The target was UPF0178 protein CPR_2251 from Clostridium perfringens.

Target sequence: MKIIIDGDGCAGRDIIEKVGKKHSVKILIYCTINHMINSDYSEVRMVDDGFQSVDMYVANNTYENDIVITQDYGVAAMALGKGALAISPRGYIYDNDNIDRLLFERHLSQKNRRAGGKSKGNHKRNKEDDDRLYYNLEVLIEKVKAISN

Starting nanobody, numbered sequentially: EVQLVESGGGLVQPGGSLRLSCAASGRPISRYRMAWYRQAPGKGRELVAGIYVTGDLKYADSVKGRFTISRDNAKNTLYLQMNSLRPEDTAVYYCAAVVPEYGGYIMSNPDSYKYWGQGTLVTVSS

Co-folded model of the target and the binder:
Amino acid sequence: MKIIIDGDGCAGRDIIEKVGKKHSVKILIYCTINHMINSDYSEVRMVDDGFQSVDMYVANNTYENDIVITQDYGVAAMALGKGALAISPRGYIYDNDNIDRLLFERHLSQKNRRAGGKSKGNHKRNKEDDDRLYYNLEVLIEKVKAISN
Amino acid sequence: EVQLVESGGGLVQPGGSLRLSCAASGRPISRYRMAWYRQAPGKGRELVAGIYVTGDLKYADSVKGRFTISRDNAKNTLYLQMNSLRPEDTAVYYCAAVVPEYGGYIMSNPDSYKYWGQGTLVTVSS
Repeated sequence: MKIIIDGDGCAGRDIIEKVGKKHSVKILIYCTINHMINSDYSEVRMVDDGFQSVDMYVANNTYENDIVITQDYGVAAMALGKGALAISPRGYIYDNDNIDRLLFERHLSQKNRRAGGKSKGNHKRNKEDDDRLYYNLEVLIEKVKAISN
Repeated sequence: EVQLVESGGGLVQPGGSLRLSCAASGRPISRYRMAWYRQAPGKGRELVAGIYVTGDLKYADSVKGRFTISRDNAKNTLYLQMNSLRPEDTAVYYCAAVVPEYGGYIMSNPDSYKYWGQGTLVTVSS
């Protein structure tokens, strides 16, 4: 079991690494060459996105009972399809009950932008986001460890 | 489910100090966002200090620099060190806890907390 972080500048990386270190869970970060990441704990894999997207590297290296951190609903759906767990950088757990709705809402949002509509704006990350990520990532780790017993 | 029991309240003179304890049982407090609230007679409950699951702290403006929240995970106990006490600090002090699983939990909103202690009275009088 390992944690896989999807993409450069993933918010909450400090929280993810704190939790991963606390539970002795390996962390793998996929990022592009243009976003240098240094970590004392995580394994950083730099990819040239001229050949494959970061999303494809994440998907190809995700196995059953891995935990994927991603904002991309498509990557989350692929992880769930492989029997992995998925969680957003803001700490919201993806599951089979919510993923189809989130993908449909993304589709409608894309069509709205083409018609000149305003997409949902980013809210600033706050301590509640960090707290939720910390708690829910621990829940996922403990769930996977209970399976291996 | 966690059970919370406060202690350490009492009568103290202005300028004095008290240390409140909130002993938890049932679950490790490290899993909870926790807070101290207080309620003066005829008023609503207001946040005094809080500690996030991450360890980050929050204080009400009226107590900053005078009160210190801390927790001891080994003793499963939350503390509130209250220094330079004033008559307006007189209230029943409550310990509160919630797991931050979902959105909409706000540290300063008492409706965000699922678990409450019975309270301990602090009286500051000259």

All structures were computed rather than measured, so every effect on binding is a prediction.

With p.Thr54Ala + p.Pro100Trp + p.Glu101Phe + p.Tyr102Lys, the nanobody was predicted to grip the target far less well than the starting design, its parent. In the parent, Thr54 in CDR2 lay against target Asp130 and Tyr134, while Pro100 and Glu101 in CDR3 rested on target Tyr135. The candidate had no reliable placement. Adjacent aromatic rings may have crowded that surface, although trimming Thr54 could also have contributed.

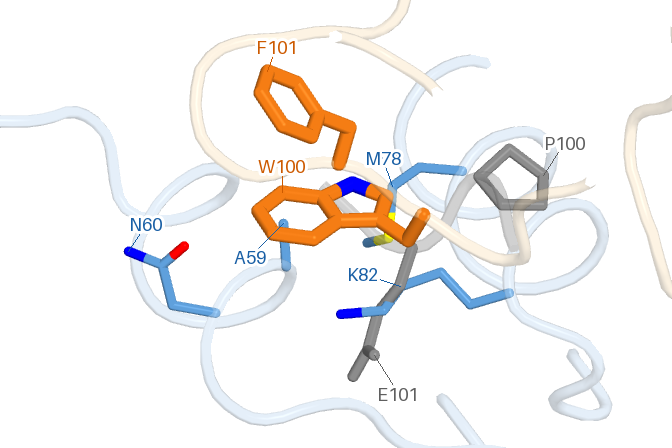
Binder p.Pro100Trp + p.Glu101Phe, with the parent overlaid on the new pose, old side chains in gray, new ones in orange, and target Ala59, Asn60, Met78 and Lys82 in blue. These views use one predicted model apiece and draw its polar contacts as dashes; the description keeps to bonds found in a majority of the models.

Incorporating p.Glu101Ile + p.Gly103Tyr probably reduced predicted affinity, and the parent was retained. Binder Ile101 still lay against target Tyr135 but lacked the backbone hydrogen bond that Glu101 had made with target Asn136. The new Tyr103 reached target Tyr92 and His123, and binder Ile106 met target Glu128, yet this extra packing apparently did not compensate.

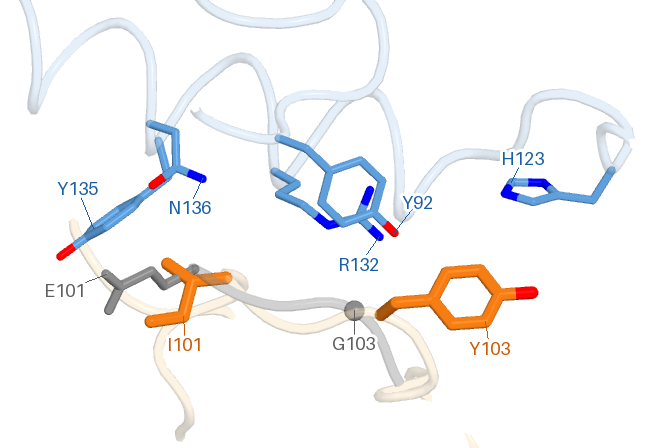
Binder p.Glu101Ile + p.Gly103Tyr with target Tyr92, His123, Tyr135 and Asn136.

Following p.Arg31Leu + p.Met107Asn, the modelled complex was far less stable, with no dependable binding geometry. Arg31 in CDR1 had formed a salt bridge with target Glu142, which leucine could not supply. Binder Met107 had only grazed target Glu128, so the lost charge was a plausible cause, though it was not tested alone.

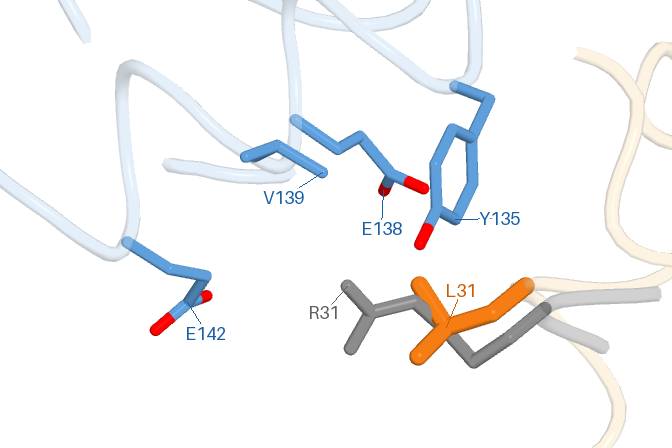
Binder p.Arg31Leu with target Tyr135, Glu138, Val139 and Glu142.

The effect of p.Glu101Pro + p.Gly104Tyr + p.Tyr105Ser + p.Asn109Asp was to lower predicted affinity sharply and leave the pose uncertain. Among these CDR3 positions, only Glu101 had been firmly engaged, with target Tyr135 and Asn136. Proline restricts the backbone and has no amide hydrogen, so it may have disturbed that stretch of loop.

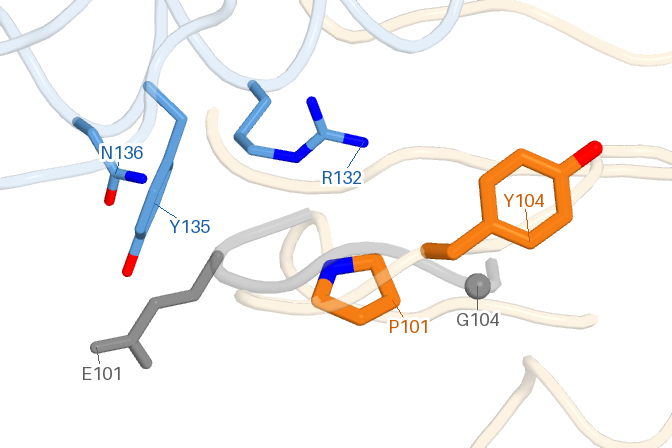
Binder p.Glu101Pro + p.Gly104Tyr with target Arg132, Tyr135 and Asn136.

Against the target, the p.Val53Ile + p.Glu101Tyr form was predicted to perform far worse than the parent. Val53 in CDR2 had nestled against target Asp131 and Tyr134, with a backbone hydrogen bond to Asp131. Both mutations added bulk at existing contacts, but without a trustworthy pose neither could be singled out.

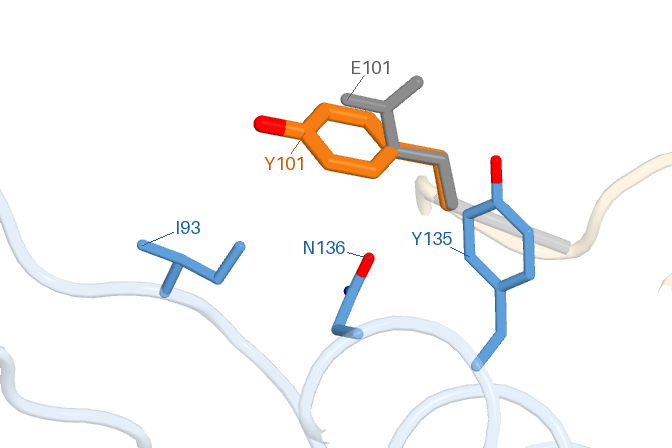
Binder p.Glu101Tyr with target Ile93, Tyr135 and Asn136.

With p.Thr54Tyr + p.Val99Leu + p.Pro100Arg, the computed grip was much weaker, and the nanobody found no settled position. Binder Val99 and Pro100 had both leaned on target Tyr135, and Thr54 on target Tyr134. Each replacement was larger, suggesting that this helical surface left little room at one or more of these positions.

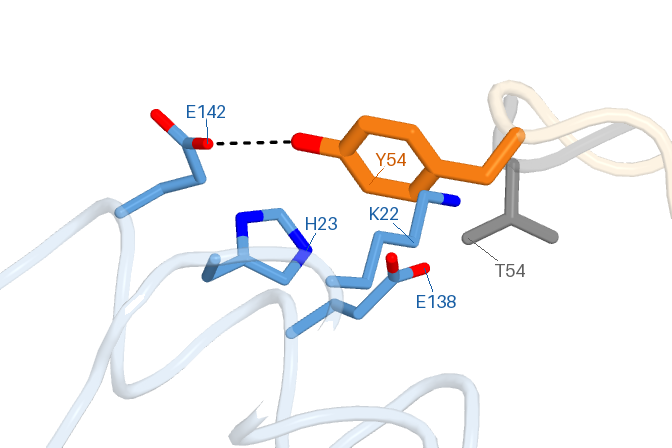
Binder p.Thr54Tyr with target Lys22, His23, Glu138 and Glu142, the parent overlaid on the new pose.

Incorporating p.Tyr52Asp + p.Val53Asn + p.Glu101Tyr greatly reduced expected affinity. Tyr52 in CDR2 had covered target Lys127 and Asp131 and hydrogen-bonded to target Glu128. Aspartate removed the ring and would have put a negative charge near acidic neighbours, while Asn53 made a packing residue polar. Either could help explain why no convincing pose emerged.

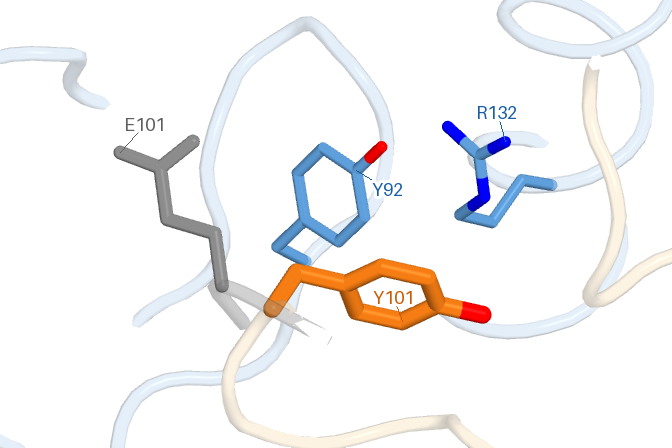
Binder p.Glu101Tyr with target Tyr92 and Arg132, the parent overlaid on the new pose.

Following p.Tyr52Asn + p.Leu57Lys, the complex was predicted to be far less stable, and its arrangement was unresolved. Binder Leu57 had only brushed target Lys127, though a lysine there might have been repelled. Because Asn52 was neutral, the result hinted that losing the binder's tyrosine ring was costly even without an added negative charge.

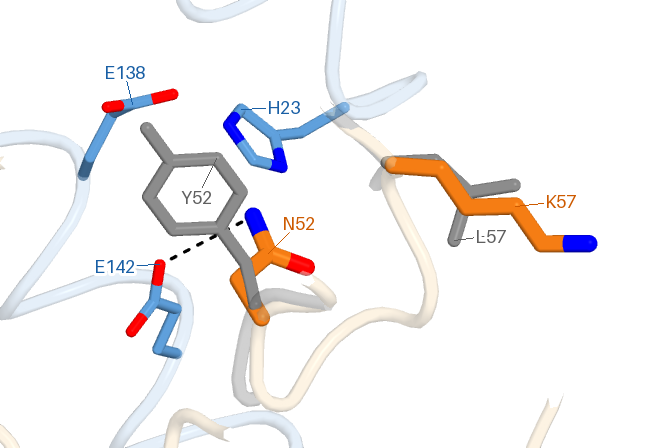
Binder p.Tyr52Asn + p.Leu57Lys with target His23, Glu138 and Glu142, the parent overlaid on the new pose.

The effect of p.Gly104Tyr + p.Tyr105Asn was to raise predicted affinity, and this candidate became the parent. The contacts did not explain the gain: binder position 104 had no consistent partner before or after, and 105 stayed at the fringe of target Glu128. Replacing a flexible glycine may have helped set the shape of CDR3, although Tyr104 had not rescued the earlier candidate containing Pro101.

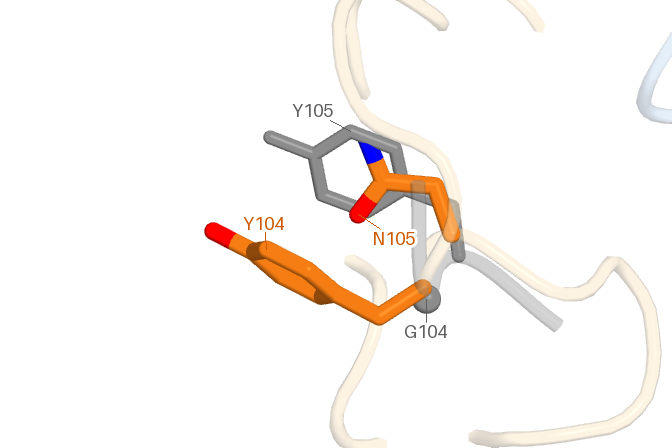
Binder p.Gly104Tyr + p.Tyr105Asn, with no target residue near enough to draw.

Against the target, the p.Arg31Trp + p.Val53Ile form performed far worse than the new parent in the predictions. Binder Arg31 had lain along target Tyr135 while pairing with target Glu142. Tryptophan gave up that charge and isoleucine enlarged a CDR2 contact, but the pose was too uncertain to show what either side chain did.

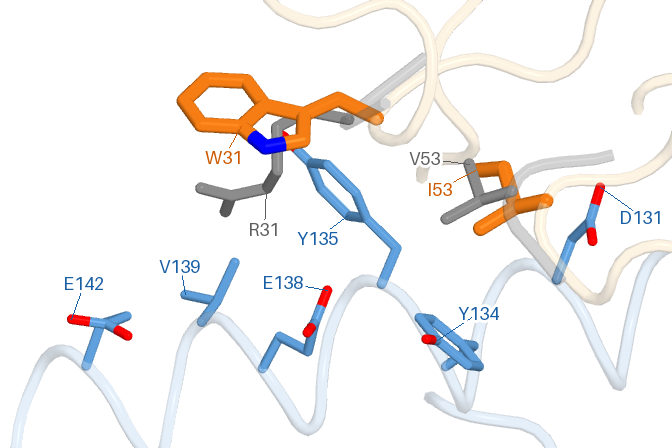
Binder p.Arg31Trp + p.Val53Ile with target Asp131, Tyr134, Tyr135 and Glu142.

With p.Tyr52Lys + p.Pro100Gln + p.Gly103Tyr, the nanobody was expected to hold the target far more weakly, and it could not be placed reliably. Binder Tyr52 and Pro100 had both pressed against target Asp131, whereas Gly103 had been peripheral. Exchanging their rings for flexible polar chains may have cost both fit and loop rigidity.

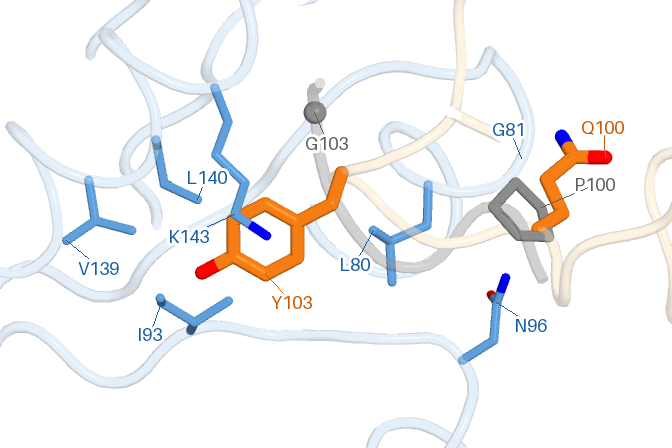
Binder p.Pro100Gln + p.Gly103Tyr with target Leu80, Ile93, Val139 and Lys143, the parent overlaid on the new pose.

Incorporating p.Arg31Ala + p.Val53Asp cut predicted affinity steeply and yielded no credible pose. Binder Ala31 could not reproduce arginine's reach or its salt bridge to target Glu142. In the parent's geometry, binder Asp53 would also have faced target Asp131, probably replacing close packing with repulsion.

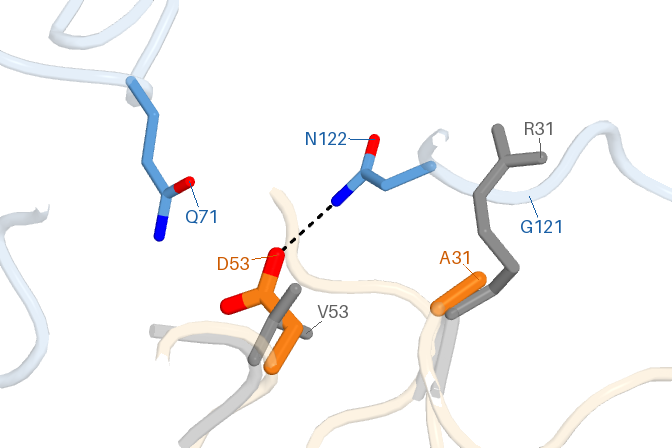
Binder p.Arg31Ala + p.Val53Asp with target Gln71, Gly121 and Asn122, the parent overlaid on the new pose.

Following p.Val99Pro + p.Glu101Pro + p.Tyr102Asp + p.Asn105Pro, the computed complex was much less stable and poorly defined. CDR3 had met target Tyr135 through Val99 and target Asn136 through a backbone hydrogen bond at Glu101. So many added prolines around binder Pro100 may have prevented the loop from adopting that shape.

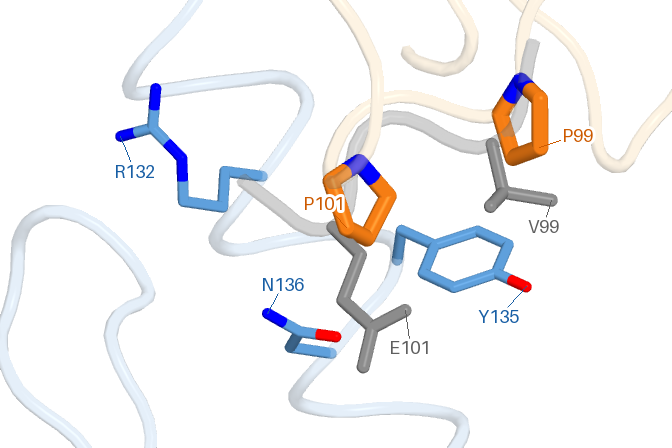
Binder p.Val99Pro + p.Glu101Pro with target Arg132, Tyr135 and Asn136.

Together, p.Val53Ile + p.Pro100Tyr + p.Glu101Phe + p.Ile106Pro lowered predicted affinity by a wide margin. Binder Pro100 had fitted against target Asp131 and Tyr135, while Ile106 had only skimmed target Glu128. As in the first candidate, aromatic residues at both 100 and 101 came with an unreliable pose, consistent with crowding or a reshaped CDR3.

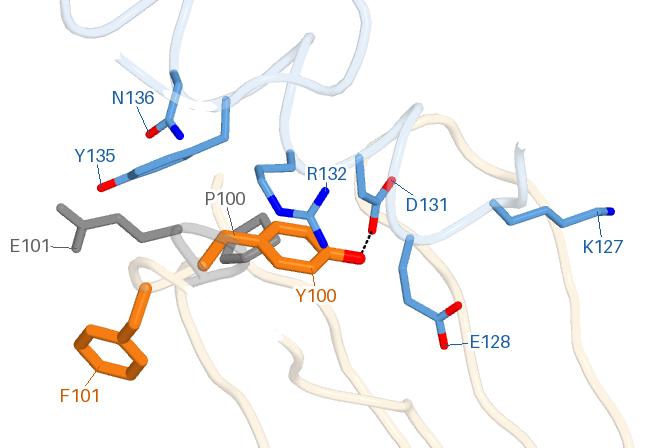
Binder p.Pro100Tyr + p.Glu101Phe with target Asp131, Arg132, Tyr135 and Asn136.

Against the target, the p.Arg31Trp + p.Val99Thr + p.Ile106Arg form was predicted to perform slightly better than the parent, which it replaced. Binder Trp31 traded the salt bridge for broad packing across target Tyr135, Glu138, Val139 and Glu142. Binder Thr99, similar in size to valine, stayed on target Tyr135, and Arg106 made only glancing contact with target Asn126 and Glu128. The indole's surface may have offset the lost charge pairing, but its earlier poor showing alongside Ile53 suggested that the accompanying mutations mattered.

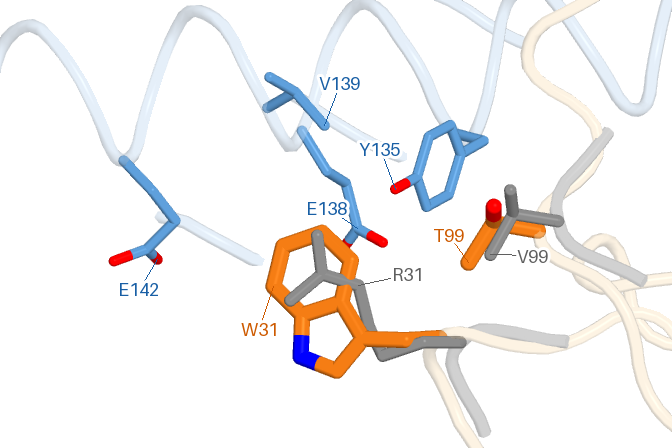
Binder p.Arg31Trp + p.Val99Thr with target Tyr135, Glu138, Val139 and Glu142.

With p.Val53Ile + p.Leu57Thr + p.Val98Thr, the modelled grip was far weaker. Binder Ile53 kept valine's contacts and added target Tyr135, and contacts appeared elsewhere with target Glu128 and Arg132. However, binder Trp31 left target Glu138, Thr54 lost a backbone hydrogen bond to target Lys18, and Glu101 came off target Tyr135. Binder positions 57 and 98 had no lasting target contact before or after, so any harm from them was presumably indirect, perhaps through loop support.

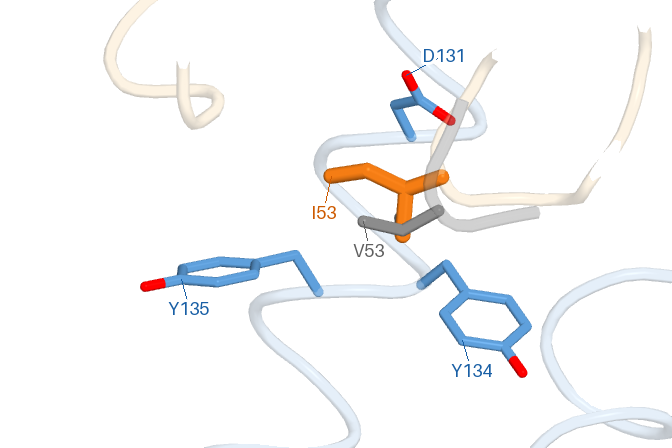
Binder p.Val53Ile with target Asp131, Tyr134 and Tyr135.

Incorporating p.Trp31Arg + p.Val53Pro strongly reduced predicted affinity and left the binding mode undetermined. Arginine at binder position 31 had served in earlier parents, which made proline the likelier cause. It could have disrupted the backbone hydrogen bond between binder position 53 and target Asp131, although the mutations were not separated.

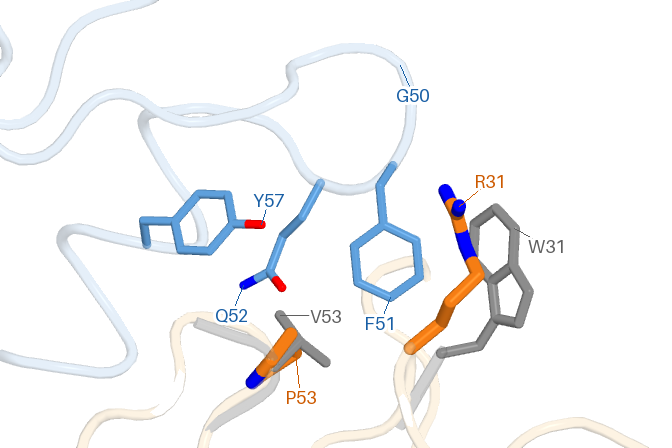
Binder p.Trp31Arg + p.Val53Pro with target Gly50, Phe51, Gln52 and Tyr57, the parent overlaid on the new pose.

Following p.Val53Ile + p.Lys58Glu + p.Tyr102Asp + p.Asp111Glu, the predicted complex was more stable, and this candidate became the parent. Binder Ile53 again extended to target Tyr135, while the new acidic residues made no persistent target contact. Binder Arg33 switched its salt bridge from target Asp131 to Glu128, and binder Tyr52 lost its packing and hydrogen bond with that glutamate. Binder Thr54 gained packing with target Asp131, and Pro100 with target Arg132. Since Ile53 had also appeared in several poor candidates, the gain could be assigned only to the combination.

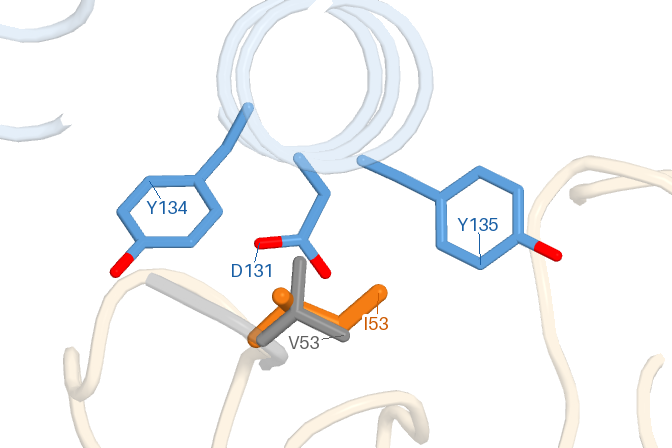
Binder p.Val53Ile beside target Asp131, Tyr134 and Tyr135.

The effect of p.Trp31Arg + p.Pro100Tyr + p.Arg106Pro was to lower computed affinity greatly. The new contacts looked attractive: binder Arg31 formed salt bridges with target Glu138 and Glu142, Tyr100 hydrogen-bonded to target Asn136, and further polar contacts reached target Asn126 and Lys127. Yet binder Arg33 lost its bridge to target Glu128, Ile53 left target Tyr135, and Thr54 lost packing with target Asp131. Binder Pro106 had no steady partner. The central fit may have mattered more than the added polar bonds.

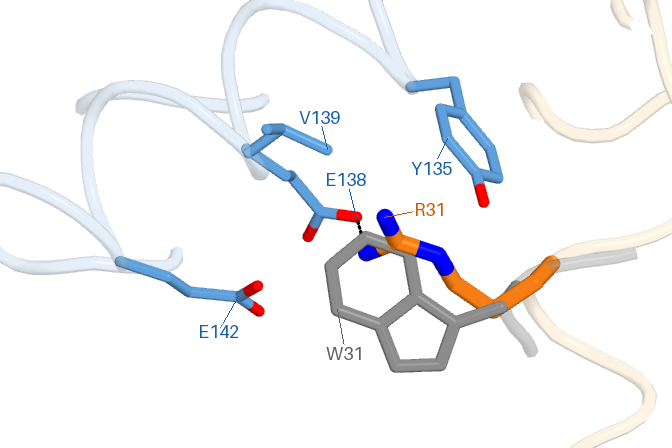
Binder p.Trp31Arg with target Tyr135, Glu138, Val139 and Glu142.

The best design was therefore the standing parent, predicted to bind far better than the start, with a confidently modelled interface. It carried p.Arg31Trp + p.Val53Ile + p.Lys58Glu + p.Val99Thr + p.Tyr102Asp + p.Gly104Tyr + p.Tyr105Asn + p.Ile106Arg + p.Asp111Glu.

Final sequence: EVQLVESGGGLVQPGGSLRLSCAASGRPISWYRMAWYRQAPGKGRELVAGIYITGDLEYADSVKGRFTISRDNAKNTLYLQMNSLRPEDTAVYYCAAVTPEDGYNRMSNPESYKYWGQGTLVTVSS

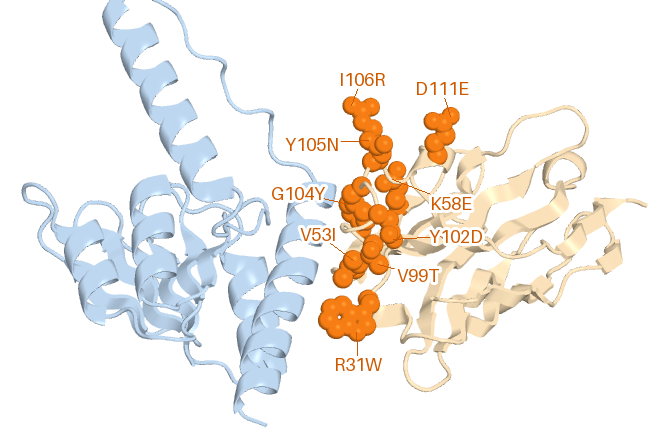
The whole final complex, with the target in pale blue, the binder in pale orange and side chains that differ from the start as orange spheres.

The predictions favored a close fit along the target's helical surface from Lys127 to Glu142, centred on Asp131 and Tyr135. In CDR1, that meant a broad aromatic Trp31 over target Tyr135, Glu138 and Glu142, though arginine served in earlier parents, and a positive Arg33 beside target Glu128 or Asp131. CDR2 supplied an aromatic Tyr52 against target Lys127 and Asp131, followed by compact, branched Ile53 and Thr54, both touching target Tyr134 and making backbone hydrogen bonds with Asp131. Thr54 also reached target Ile15 and Lys18. In CDR3, small Thr99, rigid Pro100 and polar Glu101 gathered around target Tyr135. In the final model, binder Tyr104 also hydrogen-bonded to target Asp131, and Met107 made a backbone hydrogen bond with target Glu128.

The predictions disfavored candidates that removed the binder's ring at 52, put leucine or alanine at 31, placed a polar residue or proline at 53, resized Thr54, enlarged Pro100 or replaced Glu101. Because mutations always came in groups, these were patterns across combinations, and Trp31 and Ile53 fared well only in some company. Overall, the predictions favored keeping the close packing and backbone hydrogen bonds around target Asp131 and Tyr135 over adding bulk or salt bridges at their expense.